User: My target is a late embryogenesis abundant protein from Chitinophaga, possibly just one domain. Where does the binder sit?

Target: MKVCEGTFRMTILAIAAAIALSSCSFFKTPEARLPGKLAIKVFNITPQRPALRVTGVYYNPNNYGFTFTGGELDLRLDTFYLGHVKLDTVMNIPAHATFTVPVIVEPDFAKLGNSGINMADSVQVSFSGTMAGKVGWFSKKIDIKYQGKHFLDISF

Starting binder: NSEEERERERRRMLSSLKMLLDFRKNLAKNNIKKLKKSKRAQENLGELMEEMYEYAVRTLEEVEDEEAREMVEEFIEDLEELYEEFKRKVRQ

The predicted pose of the binder on its target:
């Protein structure tokens, strides 16, 4: 009766593998919920370091919370490269919660002002990079890509 | 030495101020050039220029440096000219 014993062991391994795969594959990537009008603040970090603060809005679709521990992003408005940003903010994000991530970038303001971007109309906002987080004692990095058209709410 | 350091900081402040004033002017100029007939685009550009004016007024209230104040006053004059251009384009 080798078939019965072999089938039983295969069934147990299949169940164990299914349980393990379900546990490992259950984390859902946060969803971008960027508003139609994206807030951008022009400010000075120091007298010599003008910058933009771009605030993203995201949603945690998971049934459990996680800790956002940082990331790295490249940002663009239309075809204009704003810069590379390293995020070092640590935040605890609850289950099914909306959360904000402010991103500070130091673009070439002379080039940006002469870029021909129509800031009064919709602009293609793009970012890509990685986000890092923790769920309990597990740490994970996730690739992030976003493109979307937004009106810009620029403040000074 | 201490006087030299204060003047360097003042020059850096003036340079940063000029850069950001020029950025605001160029942003307004370029958006007026590309202004579409849509009411939303016209309202958005109007709001952007209002934010620039409010920034200029706040800066004059906070800044004591005479050269900085002269830069901001010149920016206000340029912005008023651009706003008249904006109004003409909206009428078209």
């Amino acid at each position: 009766m080798k078939v019965c014993e072999g089938t039983f062991r295969m069934t147990i391994l299949a169940i164990a593998a299914a349980i393990a795969l379900s546990s490992c594959s259950f984390f859902k990537t946060p969803e971008a919920r960027l508003p139609g009008k994206l807030a951008i603040k022009v400010f000075n970090i120091t007298p010599q370091r003008p910058a933009l603060r771009v605030t993203g809005v995201y949603y945690n679709p998971n049934n459990y919370g996680f800790t956002f521990t940082g990331g790295e992003l490249d940002l663009r408005l239309d075809t204009f490269y704003l810069g590379h940003v390293k995020l070092d903010t640590v935040m605890n994000i609850p289950a099914h919660a909306t959360f904000t991530v402010p991103v500070i970038v130091e673009p070439d303001f002379a080039k940006l002002g002469n870029s021909g971007i129509n800031m009064a109309d919709s602009v293609q906002v793009s970012f890509s990079g990685t986000m890092a987080g923790k769920v309990g004692w597990f740490s994970k990095k996730i690739d992030i890509k976003y493109q979307g058209k937004h009106f810009l709410d620029i403040s000074f | 030495n201490s006087e030299e350091e204060r003047e360097r900081e003042r020059r850096r402040m003036l340079s940063s101020l000029k850069m950001l004033l020029d950025f605001r002017k160029n942003l307004a100029k370029n958006n007026i050039k590309k202004l579409k007939k849509s009411k939303r685009a016209q309202e958005n550009l109007g709001e952007l220029m209002e934010e620039m004016y409010e920034y200029a007024v706040r800066t004059l209230e906070e800044v004591e440096d005479e050269e900085a104040r002269e830069m901001v006053e010149e920016f206000i004059e340029d912005l008023e000219e651009l706003y008249e251009e904006f109004k003409r384009k909206v009428r078209q």

Expert: Two binder helices cover a site that includes target residues P47 to P50, F109 to D121 and F151 to F156. Nothing here has been made or tested; structures and binding effects alike are predictions.

User: I'll name binder residues first, then the target residues they touch. S16 hydrogen-bonds to P47's backbone, F23 packs against F109, L112 and G113, L45 grazes A120, and E47 forms a salt bridge with K37. Does S16D/F23Y/L45V/E47D improve binding?

Expert: No, predicted binding is far worse, and no reliable pose emerges. Added polarity at 16 and 23 may be costly, but the edits can't be separated.

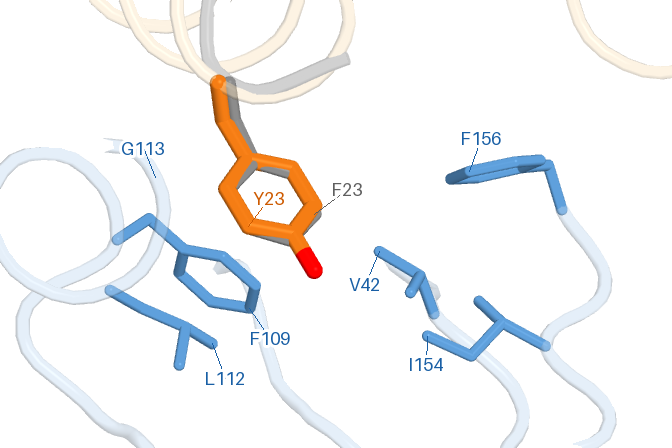
F23Y near target F109, L112 and G113, with the old side chain gray, the new one orange and target residues blue. Here and below, any dashes link polar atoms that lie close in one sampled model; the text follows the consensus of the predictions, so the two can differ.

User: F23 rests on F109, L112 and G113, and A41 brushes A120. Claim: F23M/A41L beats the running best, still the starting design. Agree?

Expert: Disagree; it's predicted to be about equal. M23 keeps target F109 and G113 but loses L112, while L41 reaches target D121. Methionine may be greasy enough to replace the ring. Neither edit is kept.

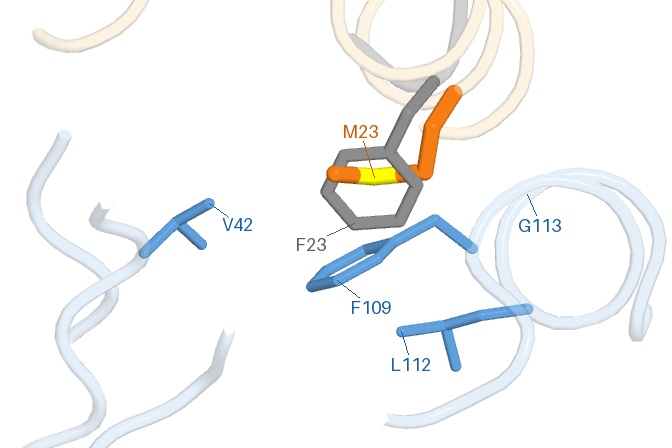
F23M beside target F109, L112 and G113.

User: L20 contacts P50 and F109, while R24, E51 and M52 touch F156. L20N/R24Q/E51Y/M52W: keep or toss?

Expert: Toss; computed binding worsens greatly, with no dependable pose. Putting polar asparagine on a hydrophobic patch is one plausible cause.

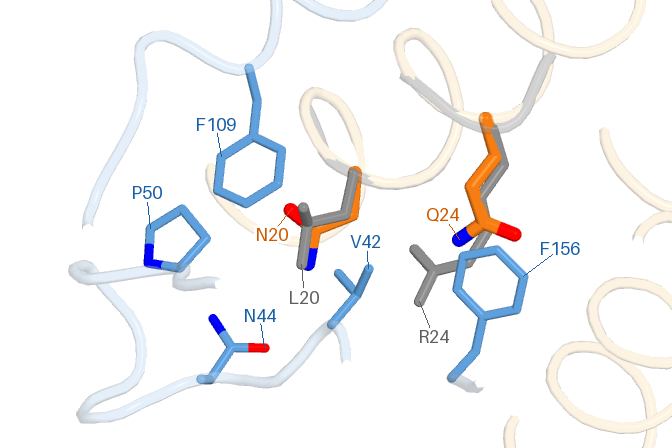
L20N/R24Q overlaid on the earlier pose, near target P50, F109 and F156.

User: S16 bonds to P47, L20 and F23 share F109, and binder N44 hydrogen-bonds to K37 and A120. Does the S16I/L20Y/F23N/N44M mutant stick better?

Expert: No, it's predicted to bind far worse, and its placement is uncertain. It removes polar side chains that made hydrogen bonds and adds polar groups at hydrophobic contacts; either could hurt.

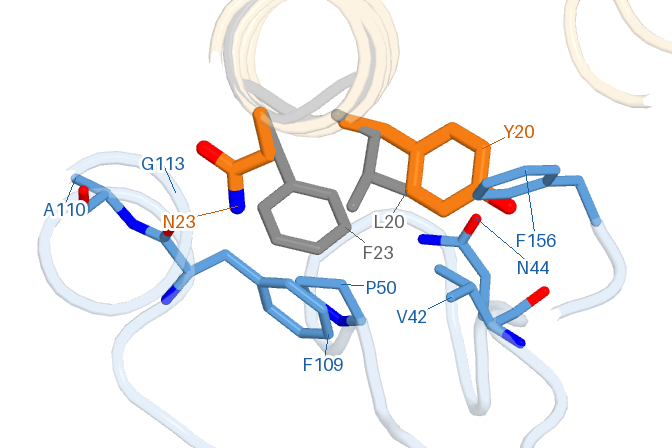
L20Y/F23N overlaid on the earlier pose, near target P50, F109 and G113.

User: K34 touches G116 and hydrogen-bonds to the backbone there, while its own backbone bonds to N118. A41 skims A120. Claim: K34M/A41S is a better binder.

Expert: Agree, it's predicted to bind far better and becomes the running best. M34 lies along target G116, I117 and N118, keeping the backbone bond to N118. S41 only grazes target A120 and D121, and binder N30 gains a hydrogen bond to target N114. An uncharged, flexible chain probably suits this loop, though neither edit appears alone.

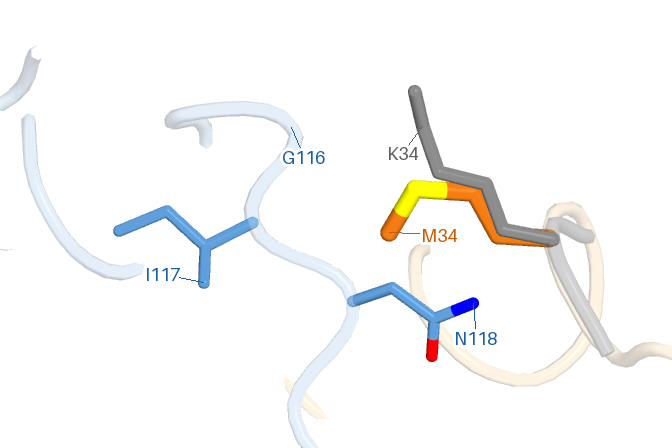
K34M against target G116, I117 and N118.

User: R12 touches Q48, L27 touches M119, R40 touches F151, and Y55 touches F156. Keep or toss R12H/L27I/R40E/Y55M?

Expert: Toss; predicted binding drops sharply. All four retain their partners and I27 adds target G113, although binder N30 loses its bond to target N114. The contacts don't explain so large a drop.

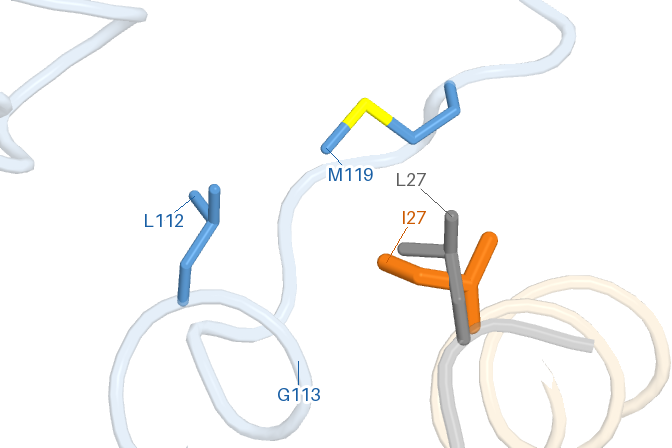
L27I near target G113 and M119.

User: E51 lies against S155 and F156, while R6, A56 and E64 make no lasting target contact. Does R6E/E51R/A56G/E64K help?

Expert: Yes, modelled binding improves, and all four edits carry forward. R51 forms a salt bridge with target D153, hydrogen-bonds to I154's backbone and still touches F156. Reversing the charge near that aspartate is the likeliest reason, since the other three remain off the interface.

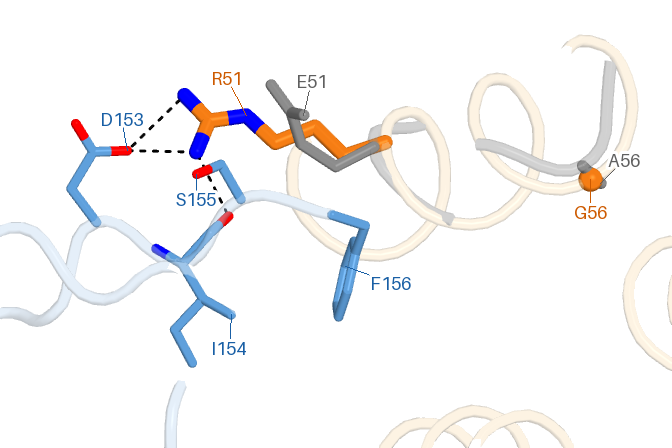
E51R/A56G, with target D153, I154, S155 and F156.

User: N30 hydrogen-bonds to G113 and N114, and N31 to the backbone of I117 and M119. Y55 packs on F156, and R58 bonds to its backbone. Claim: N30H/N31M/Y55F/R58V beats the running best.

Expert: Disagree; it's expected to bind far worse. H30 hardly reaches target G113, M31 merely rests on M119 and A120, and V58 loses contact, while F55 keeps target F156. Losing those hydrogen bonds probably accounts for much of it.

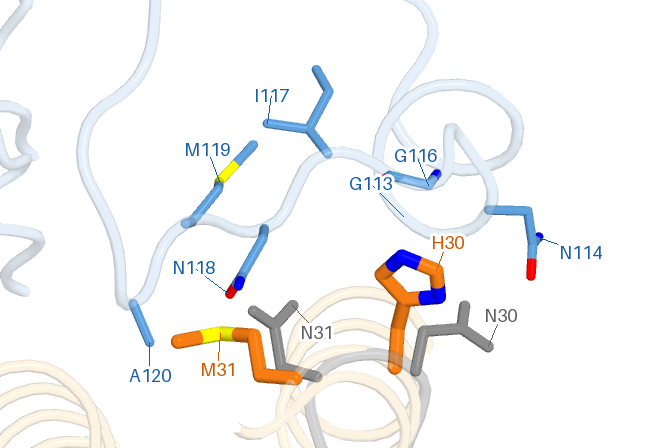
N31M/N30H near target G113, N114, I117 and M119.

User: R12 contacts Q48, M19 contacts P50 and F109, R24 contacts F156, and K36 forms a salt bridge with D121. R12A/M19T/R24A/K36Q: keep or toss?

Expert: Keep; predicted binding improves, making this the running best. A12, T19 and A24 still touch target Q48, F109 and F156 respectively, while Q36 gives up the salt bridge. Binder F23 now reaches target F156. Trimming long side chains may let the helix settle, but the contacts offer no clear explanation.

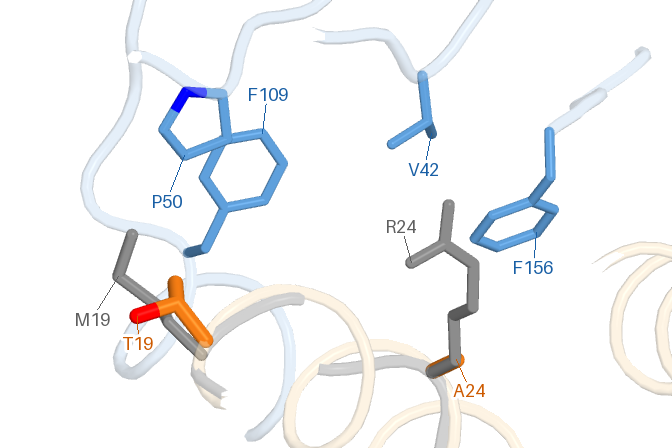
M19T/R24A near target P50, F109 and F156.

User: A24 touches F156, and binder N44 packs on A120 and bonds to its backbone. Does A24Y/N44L strengthen binding?

Expert: No, computed binding stays roughly level, so neither is kept. Y24 adds target V42, and L44 trades the hydrogen bond for contact with target F151. Extra packing may offset what is lost.

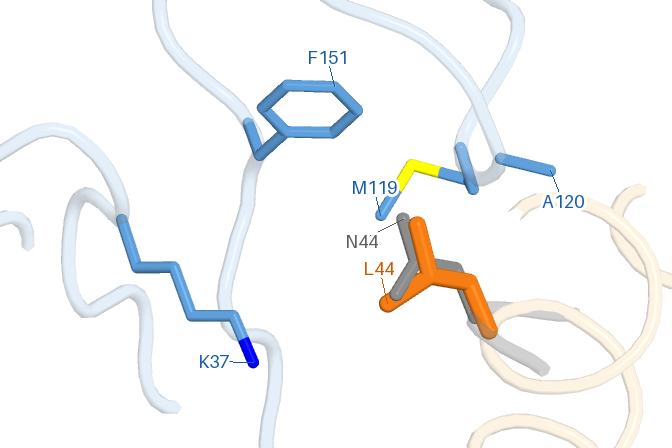
N44L near target A120 and F151.

User: S16 bonds to target N44 and P47. L20 touches V42, P50 and F109, N26 touches G113 and N114, and L27 touches M119. Claim: S16V/L20F/N26L/L27H binds better.

Expert: Disagree; the prediction is far worse, without a trustworthy pose. Valine cannot make serine's side-chain hydrogen bonds, and phenylalanine may crowd leucine's space, but neither is isolated.

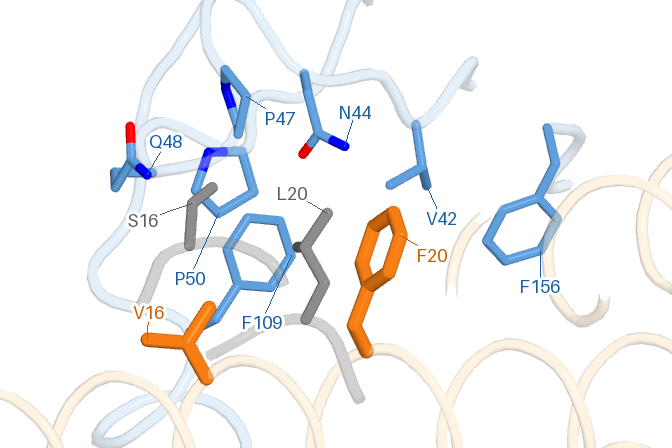
L20F/S16V near target V42, N44, P47 and P50.

User: L27 rests on M119, and S41 now hydrogen-bonds to D121. Keep or toss L27I/S41D?

Expert: Either; predicted binding is about the same, and the running best stays. I27 touches target G113 and M119. D41 packs on target A120 and puts a like charge near D121, apparently tolerably. This suggests L27I alone doesn't explain the earlier R12H/L27I/R40E/Y55M result.

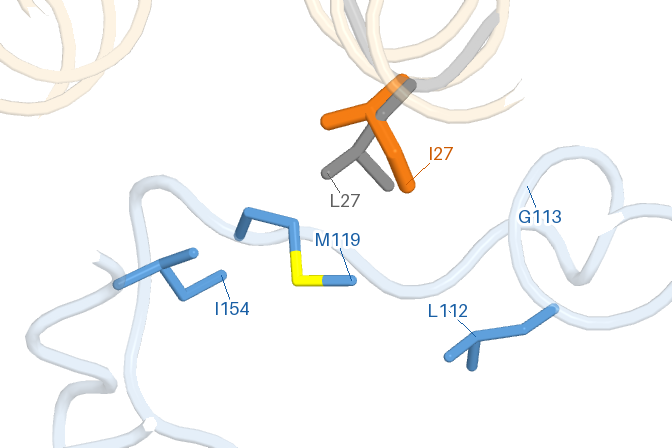
L27I beside target L112, G113 and M119.

User: S16 bonds to target N44 and P47, F23 contacts F109, L112, G113 and F156, N26 touches G113 and N114, and binder N44 bonds to A120. Is S16Y/F23V/N26Y/N44Y an improvement?

Expert: No, modelled binding is far worse, and the pose shifts. V23 moves to target V42, P50 and F109, Y26 to F109 and A110, and Y44 bonds to L152's backbone. Three new rings and the loss of a central one probably spoil the fit.

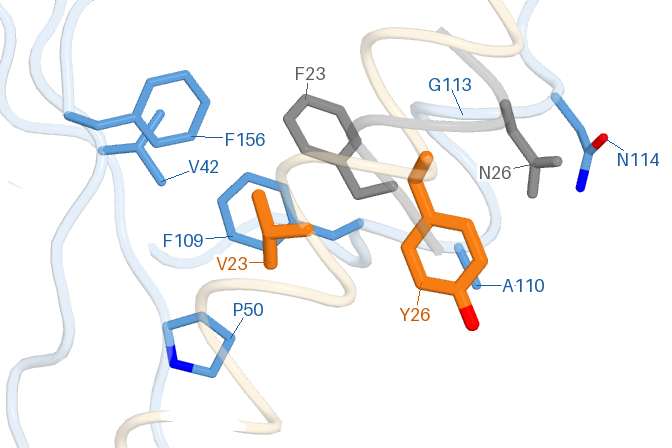
F23V/N26Y near target V42, P50, F109 and A110.

User: E9 barely reaches Q48, and N31 bonds to the backbone of I117 and M119. Claim: the E9Q/N31M mutant is better.

Expert: Disagree; it's predicted to bind worse. Q9's backbone gains a bond to target Q48, but M31 only packs on target M119 and A120. Both mutants with N31M decline, suggesting that this loop's backbone needs a polar partner.

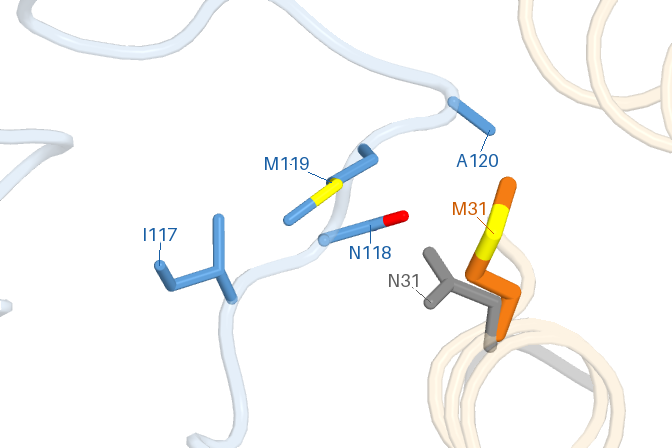
N31M near target I117, M119 and A120.

User: A24 and Y55 touch F156, M34 covers G116 to N118, and R51 pairs with D153 and bonds to I154. A24K/M34S/R51M/Y55F: keep or toss?

Expert: Toss; expected binding falls steeply. K24 and F55 retain target F156, but S34 scarcely reaches N118, and M51 packs on I154 and F156 without polar bonds. Losing the loop packing and salt bridge together is the likely cause.

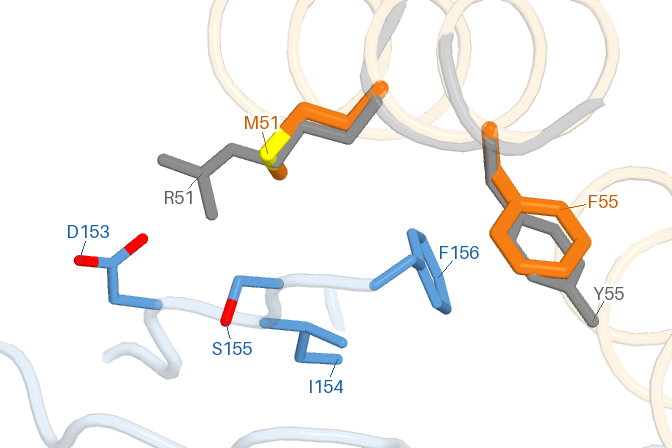
R51M/Y55F near target D153, I154 and F156.

User: L20 contacts V42, P50 and F109, and F23 contacts F109, L112, G113 and F156. A24 touches F156, and L45 grazes A120. Does L20F/F23Y/A24S/L45F bind better?

Expert: No, it's predicted to be far worse. F20 exchanges target F109 for F156, Y23 touches only F109 and A110, and S24 and F45 make scant contact. Extra bulk at 20 and 23 may disrupt the hydrophobic cluster.

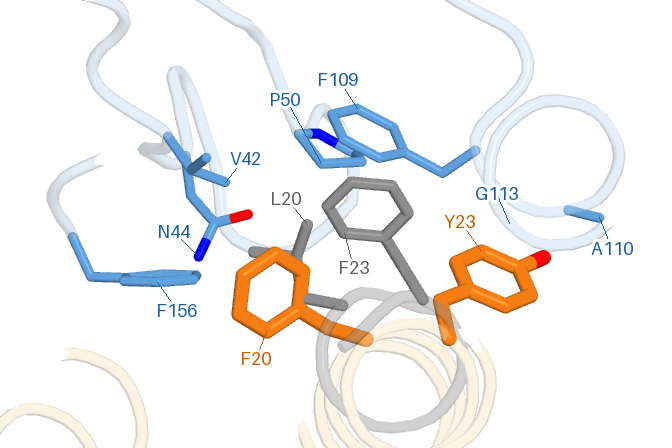
L20F/F23Y near target P50, F109, A110 and F156.

User: M13 touches P47, L27 touches M119, L48 touches I154, and R51 bonds to D153 and I154. Claim: M13V/L27Y/L48M/R51W beats the running best.

Expert: Disagree; computed binding is far worse. V13 adds target Q48, Y27 moves to N118 and I154, and M48 to M119. W51 packs on target I154 and S155 without the salt bridge, while binder N30 and N31 lose hydrogen bonds. Those polar losses probably outweigh the new packing.

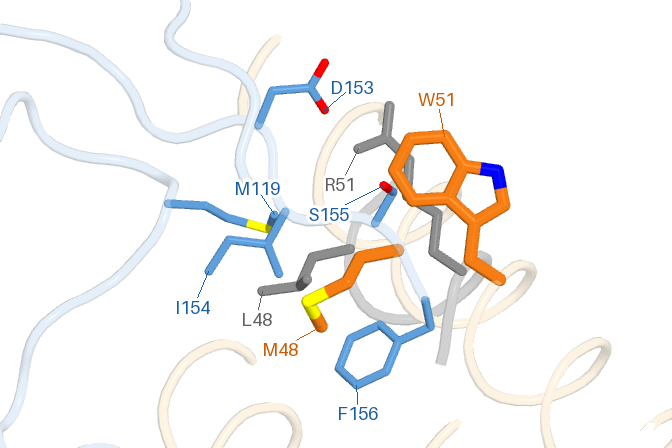
R51W/L48M near target M119, D153 and I154.

User: Which design is best overall, and what does this target want?

Expert: The best combines K34M/A41S, R6E/E51R/A56G/E64K and R12A/M19T/R24A/K36Q. It has a confidently modelled interface and is predicted to bind far better than the start.

Final binder: NSEEEEERERRAMLSSLKTLLDFAKNLAKNNIKMLQKSKRSQENLGELMERMYEYGVRTLEEVKDEEAREMVEEFIEDLEELYEEFKRKVRQ

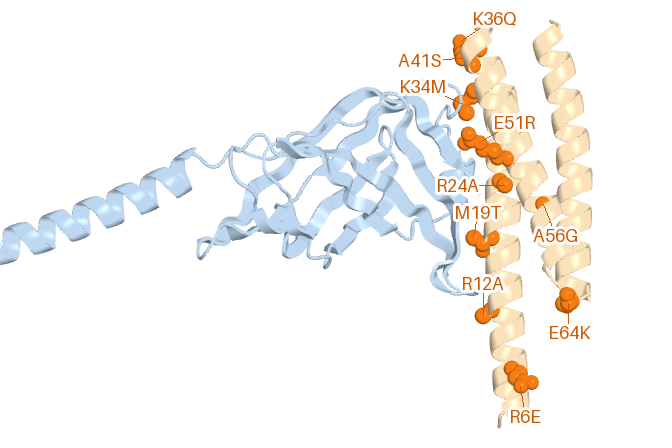
The final complex, with the target pale blue, the binder pale orange and side chains that differ from the start as orange spheres.

Since edits always come in groups, single-position preferences are inferences. The predictions favor a hydrophobic center: binder L20 and F23 around target P50, F109 and L112, binder L27 on target M119, and binder M52 and Y55 on target F156. Methionine at 23 and isoleucine at 27 appear tolerated.

Around that center, they favor small polar residues, with binder S16 bonding to target N44 and P47, and binder N30 and N31 bonding along target G113 to M119. Methionine at 34 suits the target's G116 to N118 loop, and arginine at 51 complements target D153. Short side chains suffice at binder positions 12, 19 and 24.

They argue against bulkier or polar replacements at 20, tyrosine or asparagine at 23, and rings at 27. Above all, they disfavor exchanging the hydrogen bonds at 16, 31 and 51 for packing alone.